Client: The target is an HTH luxR-type domain-containing protein from Actinomycetes.

Target sequence: MGFPDVVSRGDDVASDLDRAGLTDEDLLLLAELAKGVTADRVGRSLDVSGRTVRRRLRGICDRIGVATAIEAVAWAARRRLI

Starting minibinder: SFMAVLLELASGPAEVFIEGAEERIERVRRKRRSGEVSPADADHLIRLIRGFSENYRAERREAQ

Consultant: All structures and binding effects here are computed estimates, with no experimental test behind them.

Client: Does the binder's G51A variant hold the target more tightly than the starting sequence does?

Consultant: Yes, it is predicted to bind more tightly, and it becomes the parent sequence. Gly51, in binder helix 3, only grazes target Thr38, whereas alanine rests against the target's Gly36, Val37 and Thr38 loop. Binder Glu54 and Asn55 also gain contact with Thr38. The added methyl probably fills a small gap and steadies the helix.

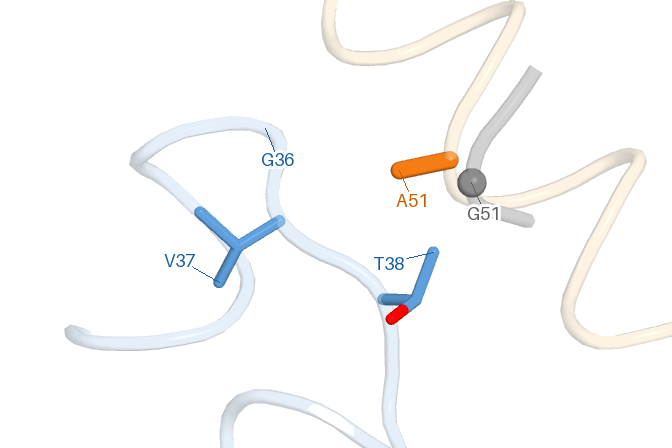
G51A beside target Gly36, Val37 and Thr38, with the old side chain gray, the new one orange and target residues blue. Dashes in these pictures mark polar contacts in a single prediction; the text goes by what most predictions agree on, which may be fewer bonds.

Client: Does M3E/A14R/E62K leave binding unchanged?

Consultant: No, predicted binding drops sharply. In helix 3, binder Glu62 forms salt bridges with target Arg51 and Arg54; lysine loses both and brings a positive charge near Arg54. Binder Glu3 keeps methionine's partners, and Arg14 leans on target Thr68. The charge reversal is the likeliest cause, though it is not isolated.

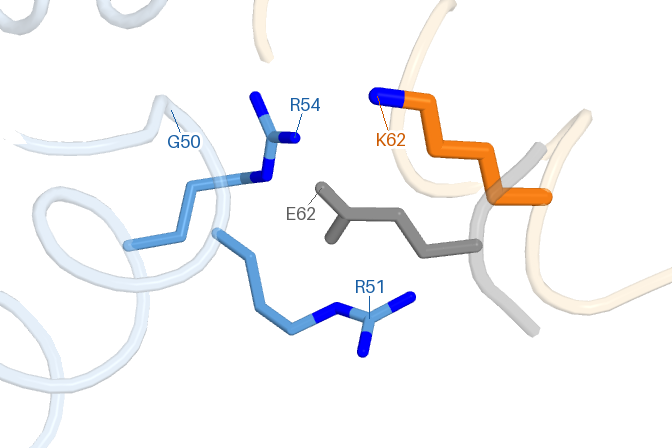
E62K near target Arg51 and Arg54.

Client: Is M3W/E23R bad news for binding?

Consultant: No, good news: modelled binding rises, and both swaps carry forward. In helix 1, binder Met3 touches target Ala77 and Arg78, while tryptophan spreads across Ala34, Val73, Ala74 and Ala77. Covering that nonpolar patch plausibly helps. Binder position 23 has no lasting contact either way, but could contribute indirectly.

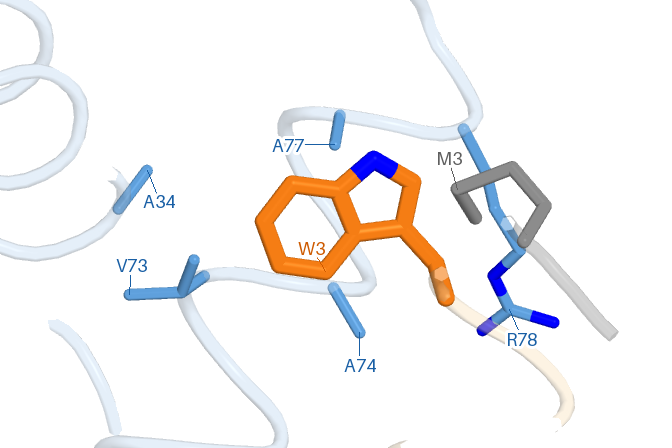
M3W with target Ala34, Val73, Ala74, Ala77 and Arg78.

Client: Does I18L/N55E bind more tightly or more loosely than the parent sequence?

Consultant: Far more loosely, by prediction. Binder Asn55 lies against target Thr38 and hydrogen-bonds to the Ala39 backbone, while binder Ile18 makes no regular contact. Glutamate cannot donate a side-chain hydrogen bond and might repel target Asp40, but this candidate cannot be placed reliably, so that is conjecture.

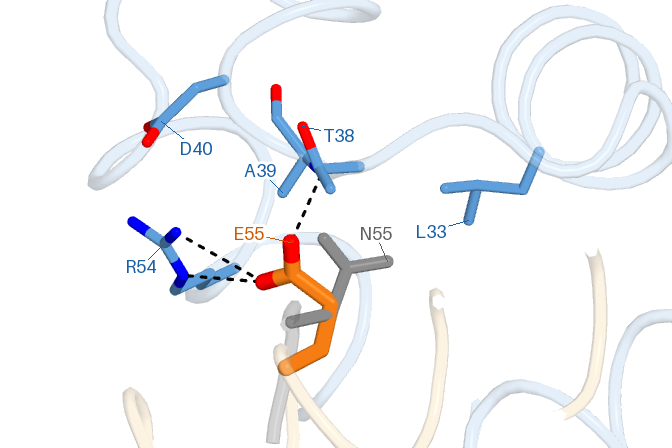
N55E near target Thr38, Ala39 and Asp40.

Client: Should W3M/A51G be considered a gain-of-binding variant?

Consultant: No, it is expected to lose a great deal of binding. With both starting residues restored, binder Met3 reaches only target Ala77, and Gly51 lets go of the target loop. This supports keeping the pair, without separating their contributions.

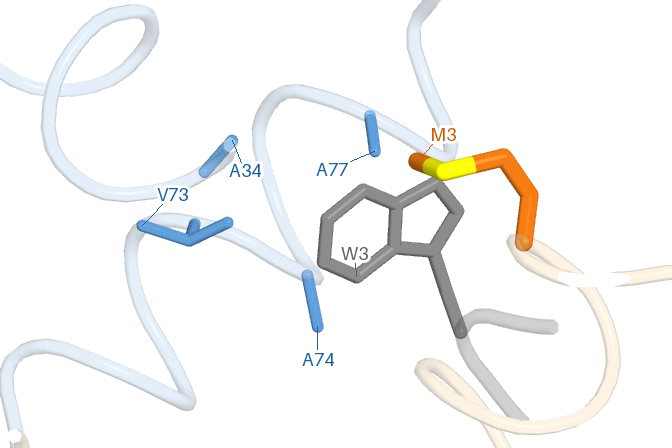
W3M with target Ala34, Val73, Ala74 and Ala77.

Client: Classify the effect of W3D on binding as increased, decreased or unchanged.

Consultant: Decreased, in the prediction. The binder's tryptophan covers the patch around target Val73 and Ala74, whereas aspartate just brushes Ala77. A short, charged side chain seems poorly suited to this nonpolar surface.

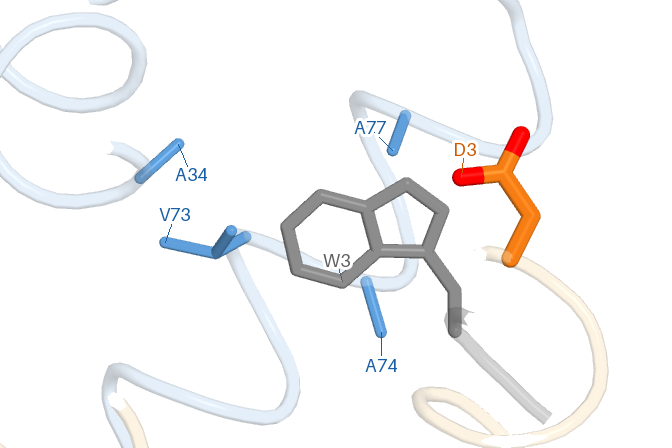
W3D with target Ala34, Val73, Ala74 and Ala77.

Client: Does L6F/S11A bind more tightly than the parent sequence?

Consultant: Yes, computed binding is tighter, and both helix 1 swaps are kept. Binder Phe6 meets target Ile70, as leucine does, and position 11 stays off the interface. Binder Glu59 gains contact with target Arg54. The ring may cover Ile70 better and alanine may favor the helix, but the contacts do not settle which matters.

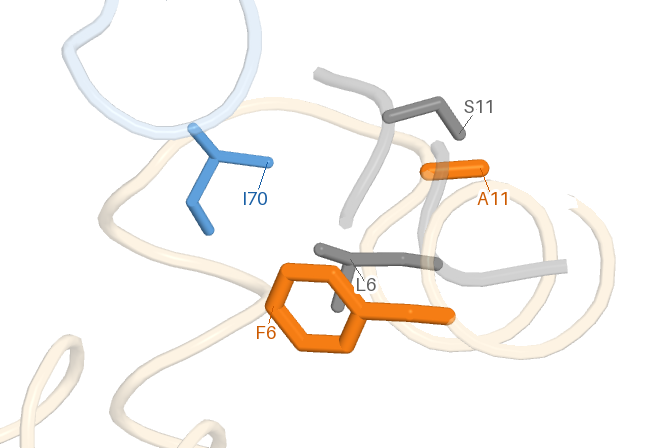
L6F/S11A with target Ile70.

Client: Does A51Q leave binding unchanged?

Consultant: No, predicted binding falls steeply. Glutamine still touches the target loop, but binder Asn55 loses its hydrogen bond to target Ala39, and binder Glu54 leaves Thr38. The longer side chain probably pushes its neighbors away. Glycine appears too small here, and glutamine too large.

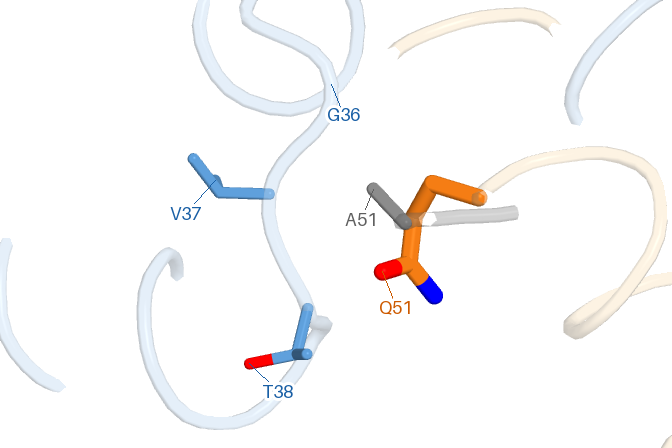
A51Q beside target Gly36, Val37 and Thr38.

Client: Frankly, is G12R/E22G/R24L bad news?

Consultant: No, modelled binding rises greatly, and this becomes the parent sequence. Binder position 12, in a loop, and positions 22 and 24, in helix 2, have no consistent target contact before or after. Elsewhere, binder Phe6 gains target Val73 and Ala74, and binder Tyr56 gains Thr68. Meanwhile, binder Trp3 gives up target Ala34 and Val73, and binder Leu7 gives up Ala74. The helices may settle differently, but no single swap can be credited.

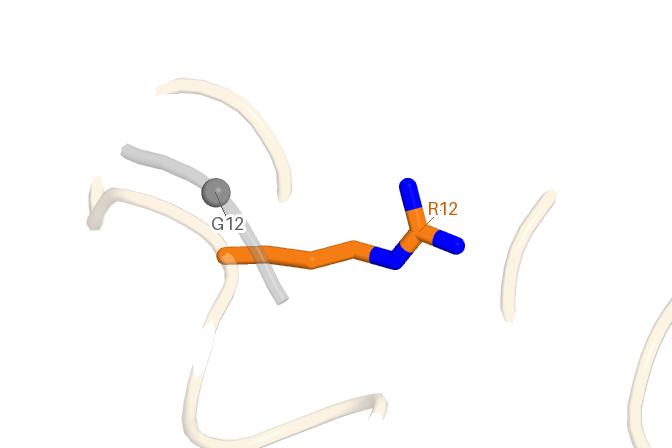
G12R, with no target residue close enough to draw.

Client: Tell me whether F2M/L48M binds more tightly or more loosely.

Consultant: More loosely, according to the prediction. Binder Phe2, in helix 1, touches target Phe3, and methionine loses that contact. In helix 3, Met48 retains leucine's contact with target Ala34. The lost aromatic pairing is the more visible explanation, although either swap could contribute.

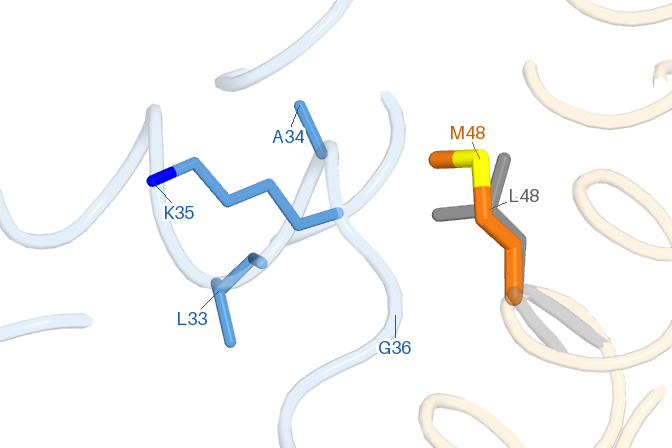
L48M near target Leu33, Ala34, Lys35 and Gly36.

Client: Does F2L/F6W/Y56I count as a gain-of-binding variant?

Consultant: No, it shows a large predicted loss. Binder Leu2 loses target Phe3. Binder Trp6 gains a hydrogen bond to the target's Ile70 backbone but loses Phe3 and Val73. In helix 3, binder Tyr56 touches target Thr68 and hydrogen-bonds to the Ile70 backbone; isoleucine, lacking the hydroxyl, merely skims Ile70. Any of these losses could matter.

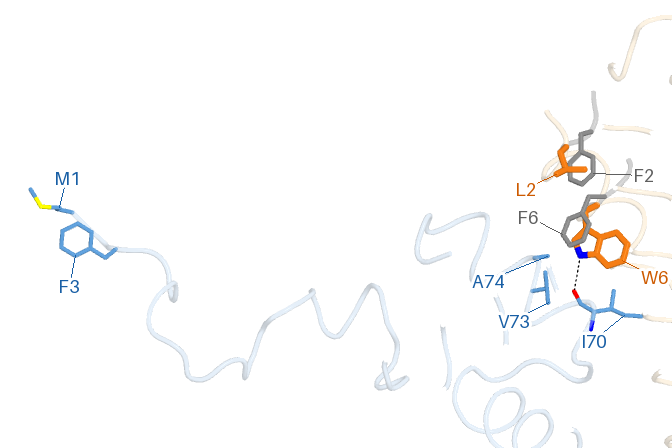
F2L/F6W with target Phe3, Ile70, Val73 and Ala74.

Client: How would you classify W3M alone on the current parent sequence: increased, decreased or unchanged?

Consultant: Predicted binding is about unchanged, and Trp3 stays. The binder's tryptophan now touches target Phe3, Ala77 and Arg78, while methionine scarcely reaches Ala77. With binder Phe6 covering target Val73 and Ala74, a large ring at position 3 may be dispensable.

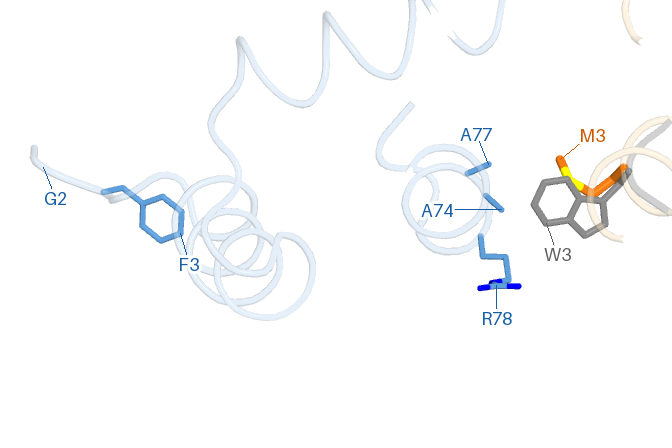
W3M near target Phe3, Ala74, Ala77 and Arg78.

Client: Does F6W/H44V bind more tightly than the parent sequence?

Consultant: No, it is expected to bind much less tightly. Binder Trp6 keeps target Val73 and Ala74 but loses Phe3 and Ile70. In helix 3, valine cannot replace the hydrogen bond from binder His44 to the target's Ala34 backbone. Both candidates carrying Trp6 fare badly, suggesting a poor fit, though each also removes a hydrogen bond elsewhere.

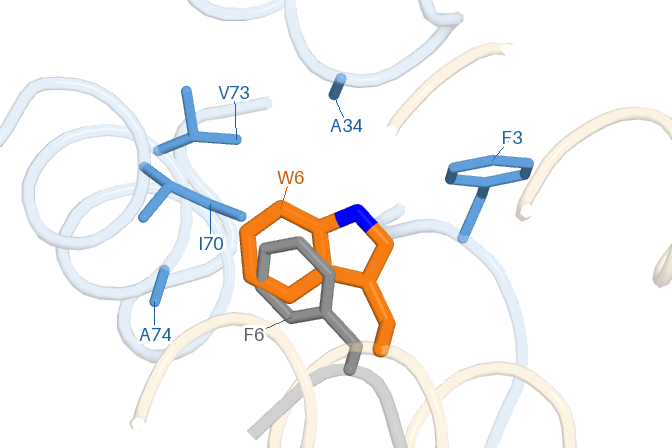
F6W with target Phe3, Ile70, Val73 and Ala74.

Client: Does F2H/F6Y/E62A leave binding as it is?

Consultant: No, computed binding goes far down, with no dependable bound arrangement to inspect. The swaps add polarity to two binder rings that meet nonpolar target residues, including Phe3, and remove the salt bridge to target Arg54. Each is a plausible cost.

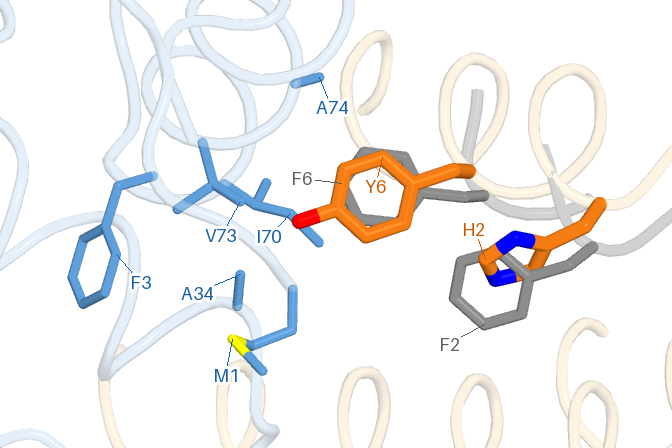
F2H/F6Y near target Phe3, Ile70, Val73 and Ala74.

Client: Is F17M/A58Y bad news for binding?

Consultant: Yes, predicted binding suffers badly. In the parent sequence, Phe17 in helix 2 meets target Ile70, and Ala58 in helix 3 sits against target Arg54. Methionine may cover less, and tyrosine may crowd the arginine, but the candidate's placement is too uncertain to tell.

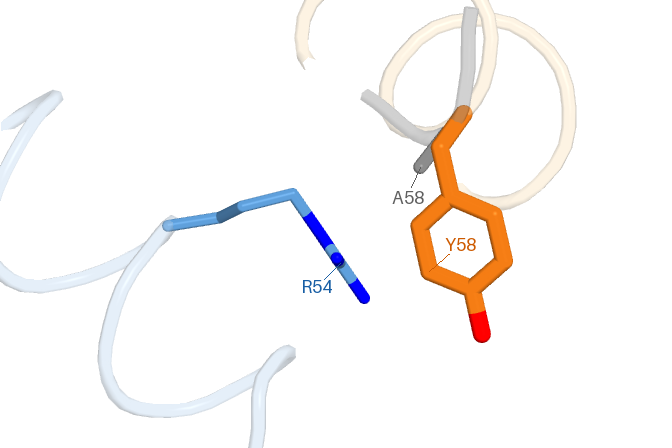
A58Y beside target Arg54.

Client: Would F6M/R47Y/F52E bind more tightly or more loosely?

Consultant: Much more loosely, the prediction says. Binder Phe52, in helix 3, nestles among target Leu33, Ala69 and Ile70, where burying glutamate would probably be costly. The binder also loses the Phe6 ring and Arg47, which lightly touches target Lys35 and Gly36. No trustworthy complex emerges, and the three effects cannot be separated.

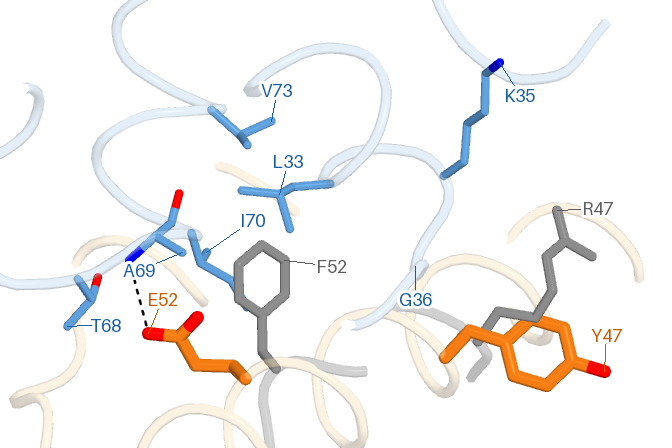
R47Y/F52E near target Leu33, Lys35, Gly36, Ala69 and Ile70.

Client: Should D41L be considered a gain-of-binding swap?

Consultant: No, it loses modelled binding. Neither aspartate nor leucine at this binder helix 3 position keeps contact with the target, so the contacts do not explain the result.

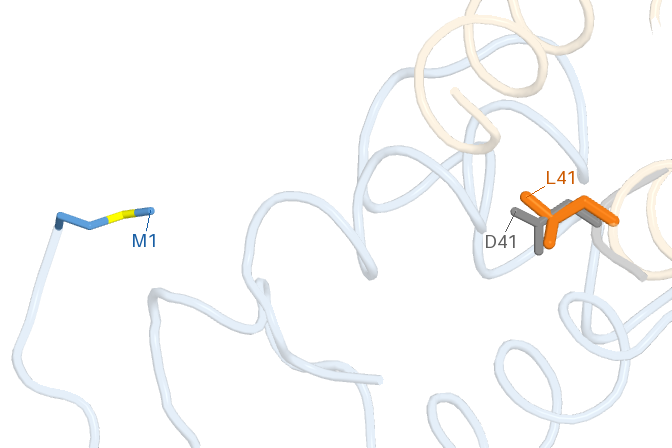
D41L with target Met1.

Client: Classify binding after E62F as increased, decreased or unchanged.

Consultant: Decreased, as computed. The binder's phenylalanine still lies against target Arg51 and Arg54, but the salt bridge to Arg54 disappears. This single swap suggests that negative charge matters here beyond simple contact, consistent with the candidates carrying Lys62 or Ala62.

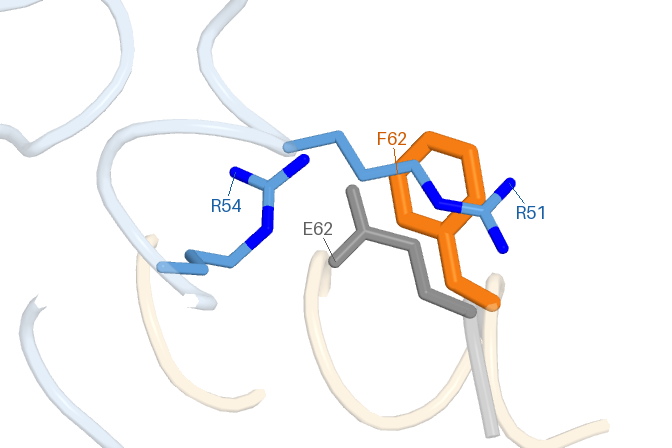
E62F beside target Arg51 and Arg54.

Client: Which candidate is best overall?

Consultant: The one carrying M3W/L6F/S11A/G12R/E22G/E23R/R24L/G51A. It is predicted to bind far better than the start, with a confidently modelled interface.

Final sequence: SFWAVFLELAARPAEVFIEGAGRLIERVRRKRRSGEVSPADADHLIRLIRAFSENYRAERREAQ

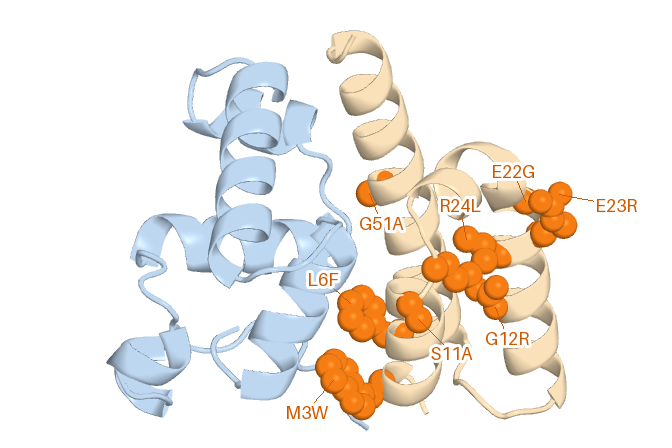
The final complex, with the target pale blue, the binder pale orange and side chains that differ from the start as orange spheres.

Client: What does this target want from a binder?

Consultant: The predictions favor nonpolar cover around target Ile70, supplied by binder Phe6, Ala10, Phe17 and Phe52, with binder Phe2 meeting target Phe3. Binder position 3 suits a hydrophobic residue, with tryptophan and methionine about equal in the final setting.

Along binder helix 3, they favor a small alanine at 51 against the target loop, and an acid at 62 facing target Arg51 and Arg54. Binder Glu59 pairs with target Arg58, while binder His44, Asn55 and Tyr56 hydrogen-bond to the backbone of target Ala34, Ala39 and Ile70, respectively.

Single swaps argue against aspartate at binder position 3, leucine at 41, glutamine at 51 and phenylalanine at 62. Combined swaps suggest, less firmly, avoiding tryptophan at 6, charge at 52, bulk at 58 and loss of those hydrogen bonds. Positions outside the interface deserve attention too, since a large predicted gain comes from swaps with no lasting target contact.